A minibinder on the helical surface of a fungal phosphatase

The surface covered by the binder was a largely helical patch on a protein-tyrosine phosphatase from Mucoromycota, where aliphatic and aromatic side chains lay among polar ones. All structures and binding effects described here were predicted by computation, and none was measured.

Target sequence, possibly a single domain: MSASWSPSPLIPPFRFGTVEHEVYRGAYPKQRNLRYLKRLKLKTILSLIPDAPDAIFQGFCAQQGIRSIHLPVDKVKDNVPLTYNRAVEAVQVIIDQENLPIYIHCLDGASVTGLVVCCLRKLQTWSVPSAMGEFLR

Starting minibinder, 66 residues: MFRLYKSLSEEEKEFVREVVRKVMEKYESEKRDDLLEVVNEAREEYGLSDAEYFLLLLEAAVASVQ

Predicted starting complex, target first:
């Protein structure tokens, strides 16, 4: 009787992770993930995918006041999923504090998103002396 | 600091892109162990402003991962 009702679980997107304070990563969010993402109080979602995000995703962003940034990626031409220019653009979005909190994703949450995070980490490593670290943040 | 980068003109951004190319060429041709060292040499050689240097760091970091 009472067992027929239970609150819907909060399901993070596949391969969801925290890169650093207010910077999150994962796969393309499905409808069941949107309640989880809502709790992050996101200002921006950065989509590194071939085609524009679907209508459910776009509606969610509009409803929550989340800025949806789409950086198209070319999945066909070579084994590298992300061009130099797209990687530079992605890192530029992430380091701009006006965009935080941010959720960065691709389709599977692994290779394209992982490459961007790797670039971010490299930049952060190079900018540490402590003063440069604050500068970048 | 991001604001400093955004203050660069398109001409200044293009100059930094050229510096990135020279840095990567030098790094490869001289078989250097430390790309950041080559970046910092370029900062001094070309007298880069803080904004230009930040953009150089960002672009070189991306180039090194690709």
């Amino acid at each position: 009787m009472s067992a027929s009702w239970s609150p819907s679980p909060l399901i993070p997107p596949f391969r969801f992770g925290t890169v650093e304070h207010e910077v999150y990563r994962g796969a393309y969010p499905k409808q069941r993930n949107l309640r989880y993402l809502k709790r992050l109080k996101l200002k921006t979602i950065l989509s590194l995918i071939p085609d524009a995000p679907d209508a459910i995703f776009q509606g969610f962003c509009a409803q929550q006041g989340i800025r949806s940034i789409h950086l198209p990626v070319d999945k066909v031409k070579d084994n590298v999923p992300l061009t130099y220019n797209r990687a530079v653009e992605a890192v530029q979005v992430i380091i701009d504090q006006e965009n935080l909190p941010i959720y960065i994703h691709c389709l599977d949450g692994a290779s394209v998103t992982g490459l961007v995070v790797c670039c971010l980490r490299k930049l952060q490593t190079w900018s540490v002396p402590s003063a440069m670290g604050e500068f970048l943040r | 600091m991001f604001r400093l980068y955004k203050s660069l003109s398109e001409e200044e951004k293009e100059f930094v892109r050229e510096v990135v190319r020279k840095v990567m060429e030098k790094y490869e041709s001289e078989k250097r162990d430390d790309l950041l060292e080559v970046v910092n040499e370029a900062r001094e050689e070309y007298g880069l402003s803080d904004a230009e240097y930040f953009l150089l760091l960002l672009e070189a970091a991306v180039a090194s991962v690709q």

The binder laid its fourth helix across target Y84, V88, V91, C119 and L123. Its first helix met target Q92, I95 and D96, its second reached Y84, and its third touched W126. Each candidate was made from the best design so far, called the parent sequence. All mutations were in the binder, and every residue numbered above 66 belonged to the target.

The first candidate, V20A with L57M, was predicted to be neutral for binding and was not kept. In the second helix, alanine gave up a marginal contact with target Y84. In the fourth, methionine settled against target M132, which leucine had only grazed. Binder R17 also lost its contacts with target Y84 and N85, so gains and losses may have cancelled.

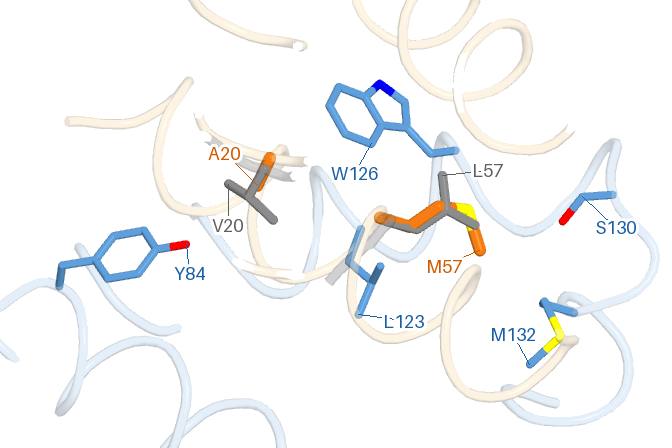
L57M and V20A near target Y84, W126 and M132, with old side chains gray, new ones orange and target residues blue. In every panel, a dashed line is a polar contact in that particular model; the text goes by what most predictions agree on, which may be fewer bonds.

Versus the parent sequence, A61S was predicted to bind worse. Both alanine and serine at this fourth-helix position nestled against target K122, L123 and W126. With the neighbors unchanged, the likely cost was burying a hydroxyl group without a hydrogen-bond partner.

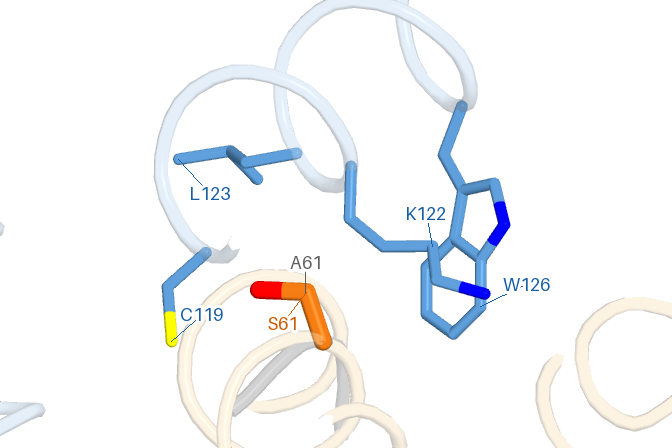
A61S among target K122, L123 and W126.

The binder bearing L4M and F54M was expected to stick to the target about as well as the parent, which was retained. Position 4 made no lasting contact with either side chain. In the fourth helix, position 54 traded target I95 and F135 for M132 and L136, apparently exchanging one hydrophobic resting place for another.

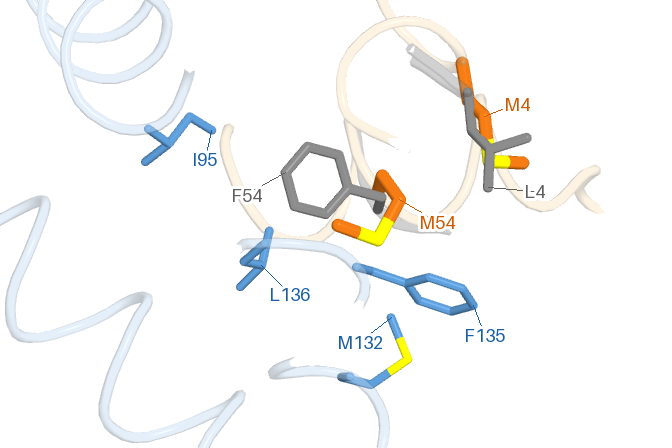
F54M and L4M with target I95, M132, F135 and L136.

F2Y with L36H was likely a wash, and the parent stood. In the first helix, tyrosine kept the contact with target I95 and added D96. In the third, histidine stayed against target W126 and hydrogen-bonded to its backbone. Binder R17 and A63 no longer rested on target Y84, perhaps offsetting those gains.

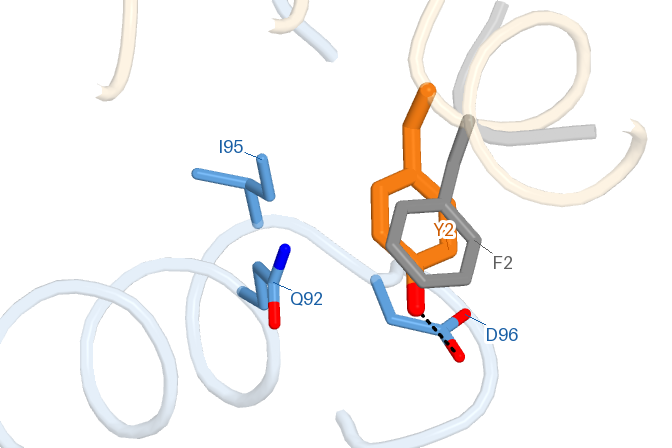
F2Y beside target Q92, I95 and D96.

For L55Q with S64P, the computed verdict was destabilizing for binding. Binder L55 had only brushed target Q92, as S64 had K122 and W126, and the candidate could not be placed reliably. Proline may have distorted the end of the fourth helix, although its effect was not separated from that of glutamine.

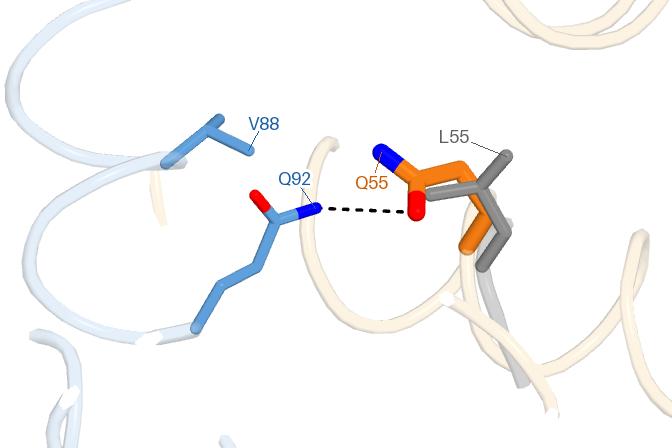
L55Q near target V88 and Q92.

Compared with the parent, F2R with Y5A was predicted to bind about equally well and was set aside. Arginine lost the packing against target I95 and only skirted D96. Alanine gave up tyrosine's hydrogen bond and close contact with target Q92, while binder Q66 gained a contact with target L115. Neither first-helix ring appeared essential.

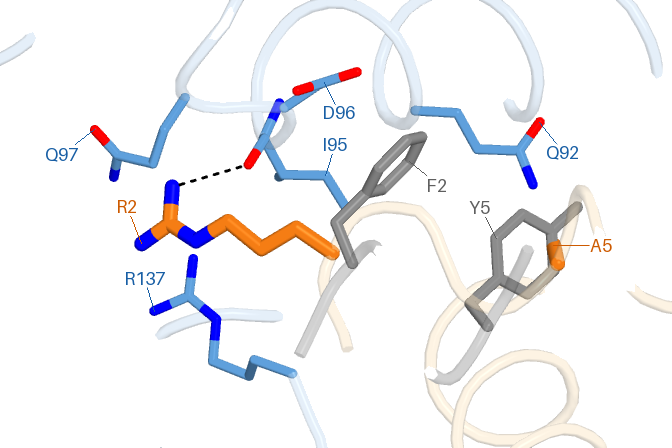
F2R and Y5A with target Q92, I95 and D96.

The binder carrying V65W was expected to hold the target less well than the parent. Valine, near the end of the fourth helix, had fitted against target L115, C118 and C119. No dependable arrangement emerged with tryptophan, whose indole was probably too large for that space.

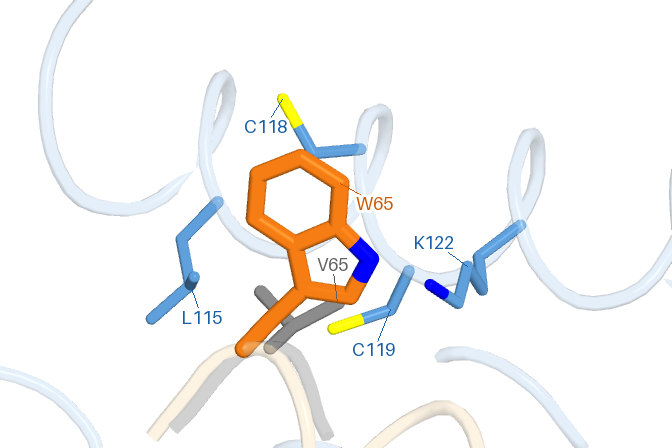
V65W with target L115, C118, C119 and K122.

Y5L was a likely improvement and entered the parent sequence. Leucine only brushed target Q92 and I95, whereas tyrosine had leaned on Q92 and hydrogen-bonded to it. Elsewhere, binder S64 gained a hydrogen bond to target K122, and A63 eased away from target Y84. The local contacts did not explain the gain.

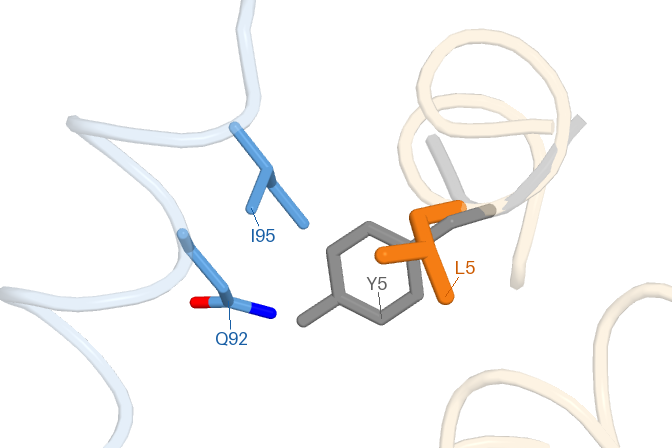
Y5L beside target Q92 and I95.

L36S was computed to destabilize binding relative to this new parent. Serine still touched target W126, but binder A60 lost its contact with that residue and S64 lost its bond to target K122. A small polar side chain probably covered the indole less effectively than leucine, and new packing by binder F54 and L58 did not make up the difference.

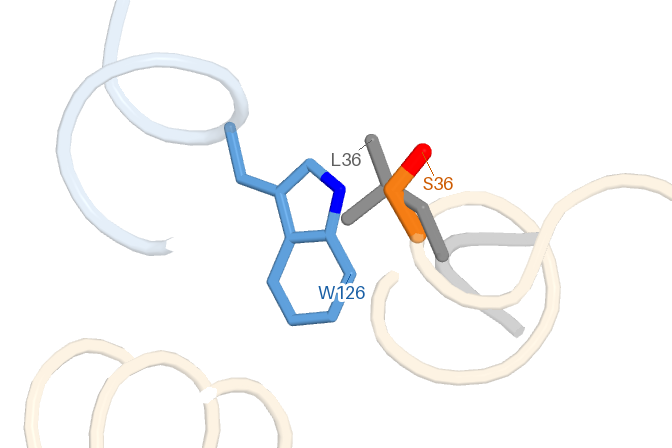
L36S beside target W126.

Against the parent, L36R with E59V was predicted to bind more weakly. Arginine kept the contact with target W126 and added a hydrogen bond to its backbone. In the fourth helix, glutamate had hydrogen-bonded to target Y84 and lain against Y84 and V88, whereas valine scarcely reached V88. That loss was a plausible cause, though neither mutation was tested alone.

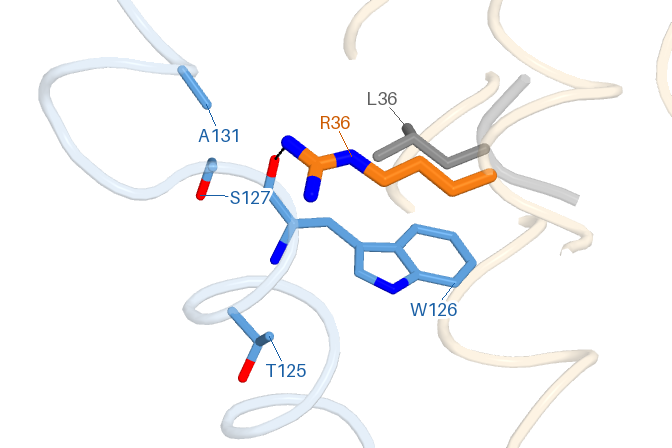
L36R near target T125, W126 and S127.

With L35T and L55V, the binder was expected to stick far less well than the parent. In the third helix L35 had rested on target W126, while L55 had grazed target Q92. The candidate had no trustworthy placement. Both replacements were shorter and beta-branched, which could have reduced hydrophobic cover and weakened their helices.

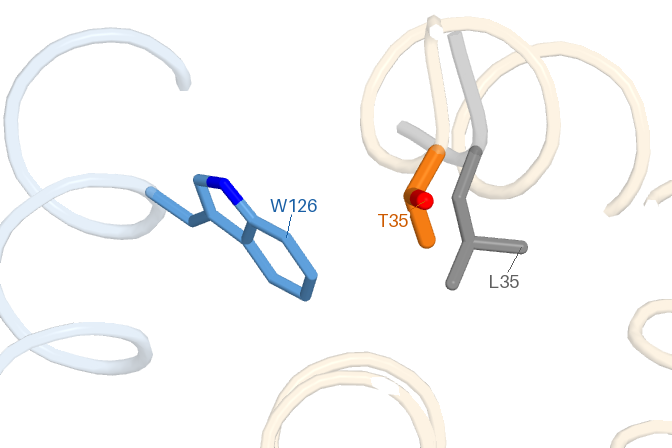
L35T beside target W126.

L36I with A63S was likely a setback. Isoleucine still met target W126, and serine, like alanine, only skimmed target Y84. Binder R17 lost its contact with Y84 and S64 its bond to target K122, while other residues gained contacts with target Q92 and M132. These mixed shifts gave no clear explanation.

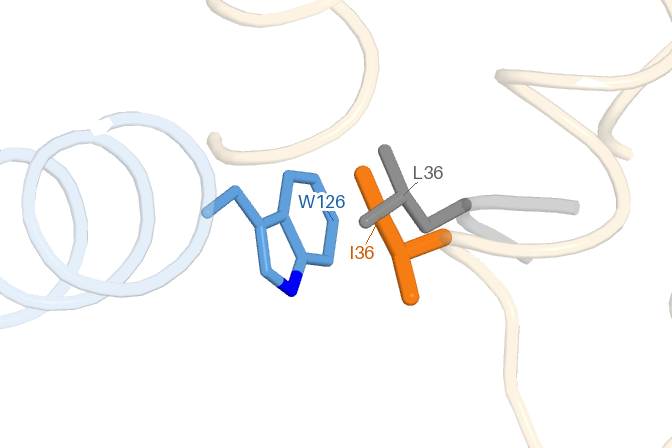
L36I next to target W126.

The prediction for K6Q with L58W was strongly destabilizing for binding, and no reliable complex emerged. Glutamine removed the charge that had formed a salt bridge with target D96. Tryptophan put a bulky ring where leucine had fitted against target V88, V91 and L123, in the middle of the interface. Either change could have been costly.

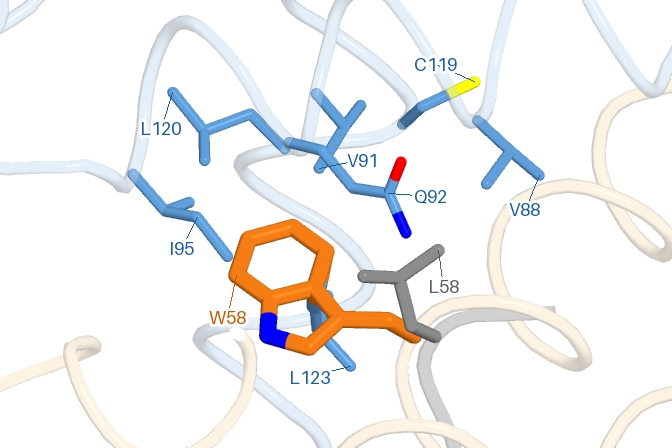
L58W among target V88, V91, I95 and L123.

Versus the parent, L57Y with S64W was modelled as binding far worse. Binder L57 had lain against target W126, and S64 had hydrogen-bonded to target K122. The candidate's position was uncertain, but two larger aromatic side chains may have crowded this flank of the fourth helix.

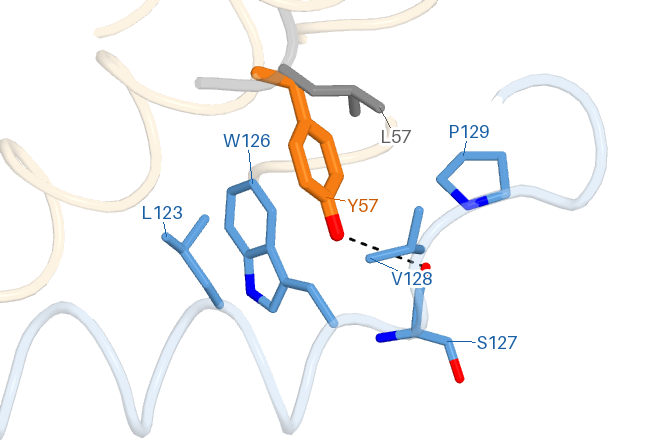
L57Y near target L123, W126 and S127.

The binder bearing E59F and V65K was predicted to adhere much more weakly than the parent. Phenylalanine preserved packing with target Y84 and V88 but lost the hydrogen bonds to Y84. Lysine took valine's place against target L115, C118 and C119, bringing its positive charge close to target K122. Charge burial, repulsion and the missing bonds may all have contributed.

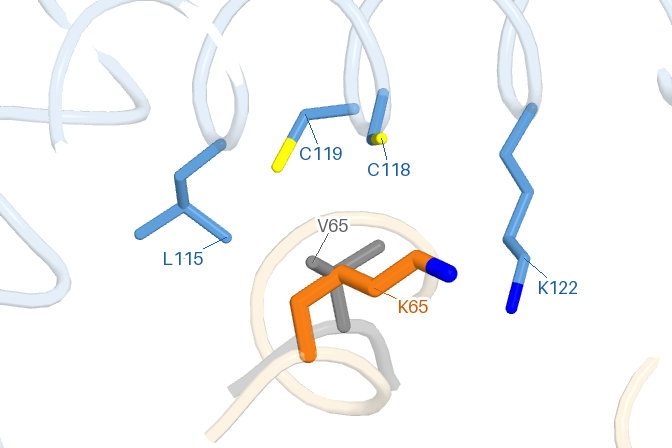
V65K with target L115, C118, C119 and K122.

F2Y with E59K was likely an improvement, and both mutations were carried forward. Tyrosine touched target I95 and D96, where this parent's phenylalanine had met only D96. Lysine lost glutamate's side-chain hydrogen bond but kept the backbone bond and packing with target Y84. Binder R3 gained a salt bridge to target E98, and Y53 and F54 reached target M132. Neither mutation could be credited alone.

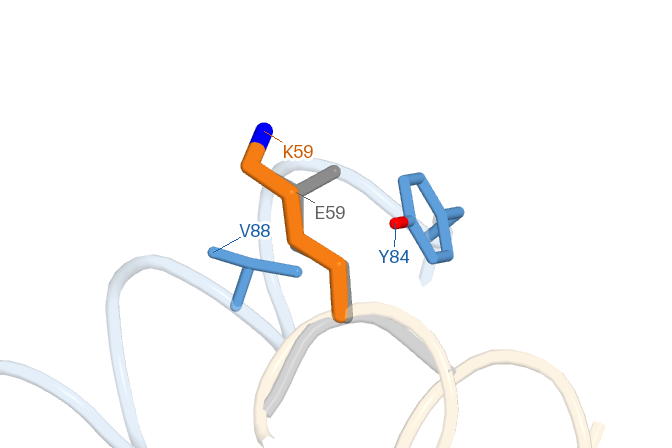
E59K beside target Y84 and V88.

A61H was computed to be severely destabilizing for binding. Alanine had been tucked against target K122, L123 and W126, and the histidine candidate could not be positioned with confidence. Together with the serine result, this suggested a tight site with little tolerance for bulk or polarity.

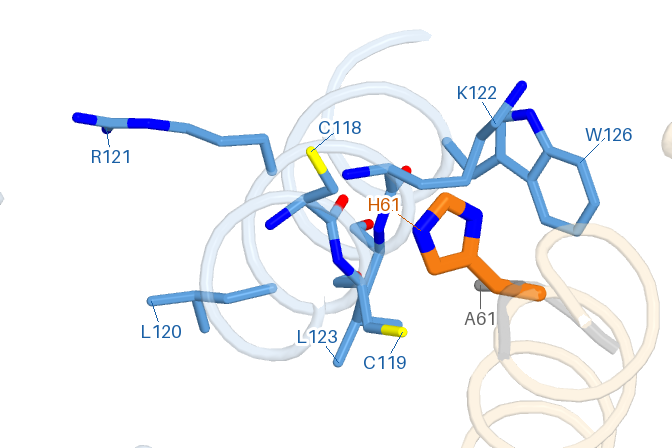
A61H laid onto the parent's pose, with target C119, K122, L123 and W126.

Relative to the parent, L36H with Q66L was predicted to bind better, and it became the parent sequence. Histidine again added a hydrogen bond to the backbone of target W126 while keeping the packing. At the binder's terminus, leucine exchanged glutamine's bonds to the backbone of target L82 and Y84 for nonpolar contact with Y84 and L115. Extra hydrophobic burial may have helped, but the two effects were not isolated.

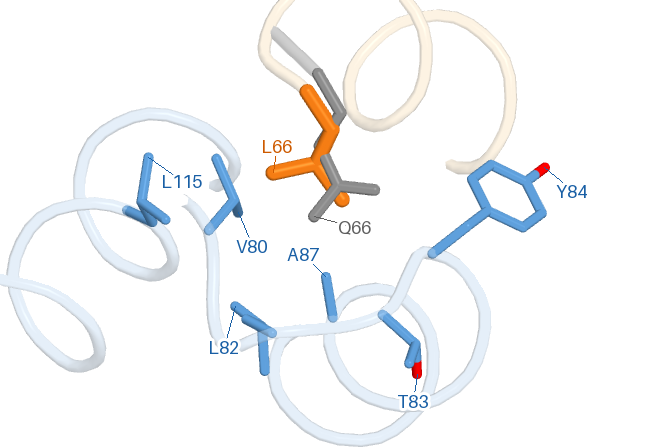
Q66L among target L82, Y84, A87 and L115.

The binder with D33E and L57Q was expected to stick about as well as the parent and was not adopted. Loop position 33 remained without a stable target contact. Glutamine replaced leucine's packing against target W126 with a hydrogen bond to its backbone and a contact with S127, apparently an even trade.

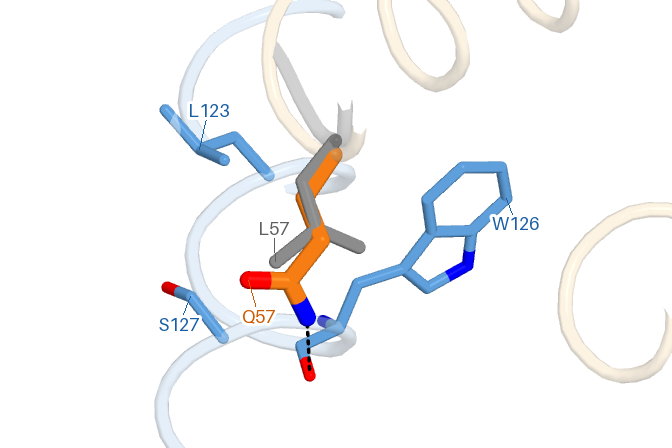
L57Q near target L123, W126 and S127.

The best design carried F2Y, Y5L, L36H, E59K and Q66L, and was predicted to bind far better than the starting minibinder.

Final sequence: MYRLLKSLSEEEKEFVREVVRKVMEKYESEKRDDLHEVVNEAREEYGLSDAEYFLLLLKAAVASVL

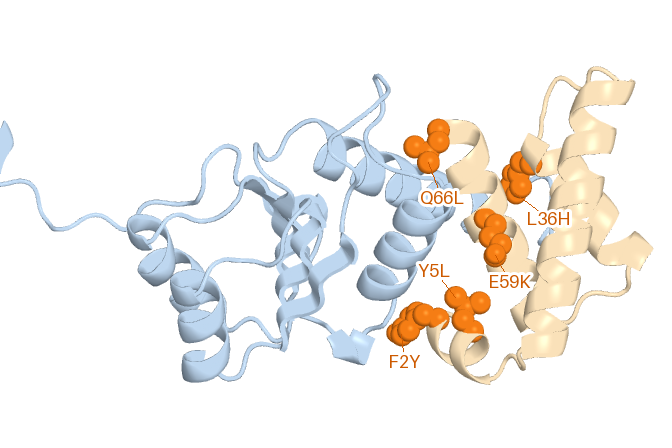
The whole final complex, with the target pale blue, the binder pale orange and side chains that differ from the start as orange spheres.

The predictions favored a fourth helix with closely fitted nonpolar side chains: binder L58 against target V88, V91 and L123, a small A61 against K122, L123 and W126, V62 against Y84, A87, V88 and C119, and V65 against C118 and C119. On one flank, they favored covering target W126 with binder L35 and H36, the histidine supplying both packing and a hydrogen bond. On the other, they favored a terminal leucine and a residue at position 59, such as lysine, that kept both packing and the backbone bond with target Y84. In the first helix, leucine was preferred to tyrosine at position 5, while Y2 and K6 met target D96.

Binder positions 2, 54 and 57 accepted some variation. The clearest things to avoid, each shown by a single mutation, were bulk or polarity at 61, a large ring at 65 and serine at 36. Paired mutations also argued, less specifically, against larger aromatics at 57, 58 and 64, proline at 64, shorter branched residues at 35 and 55, and a positive charge at 65 beside target K122.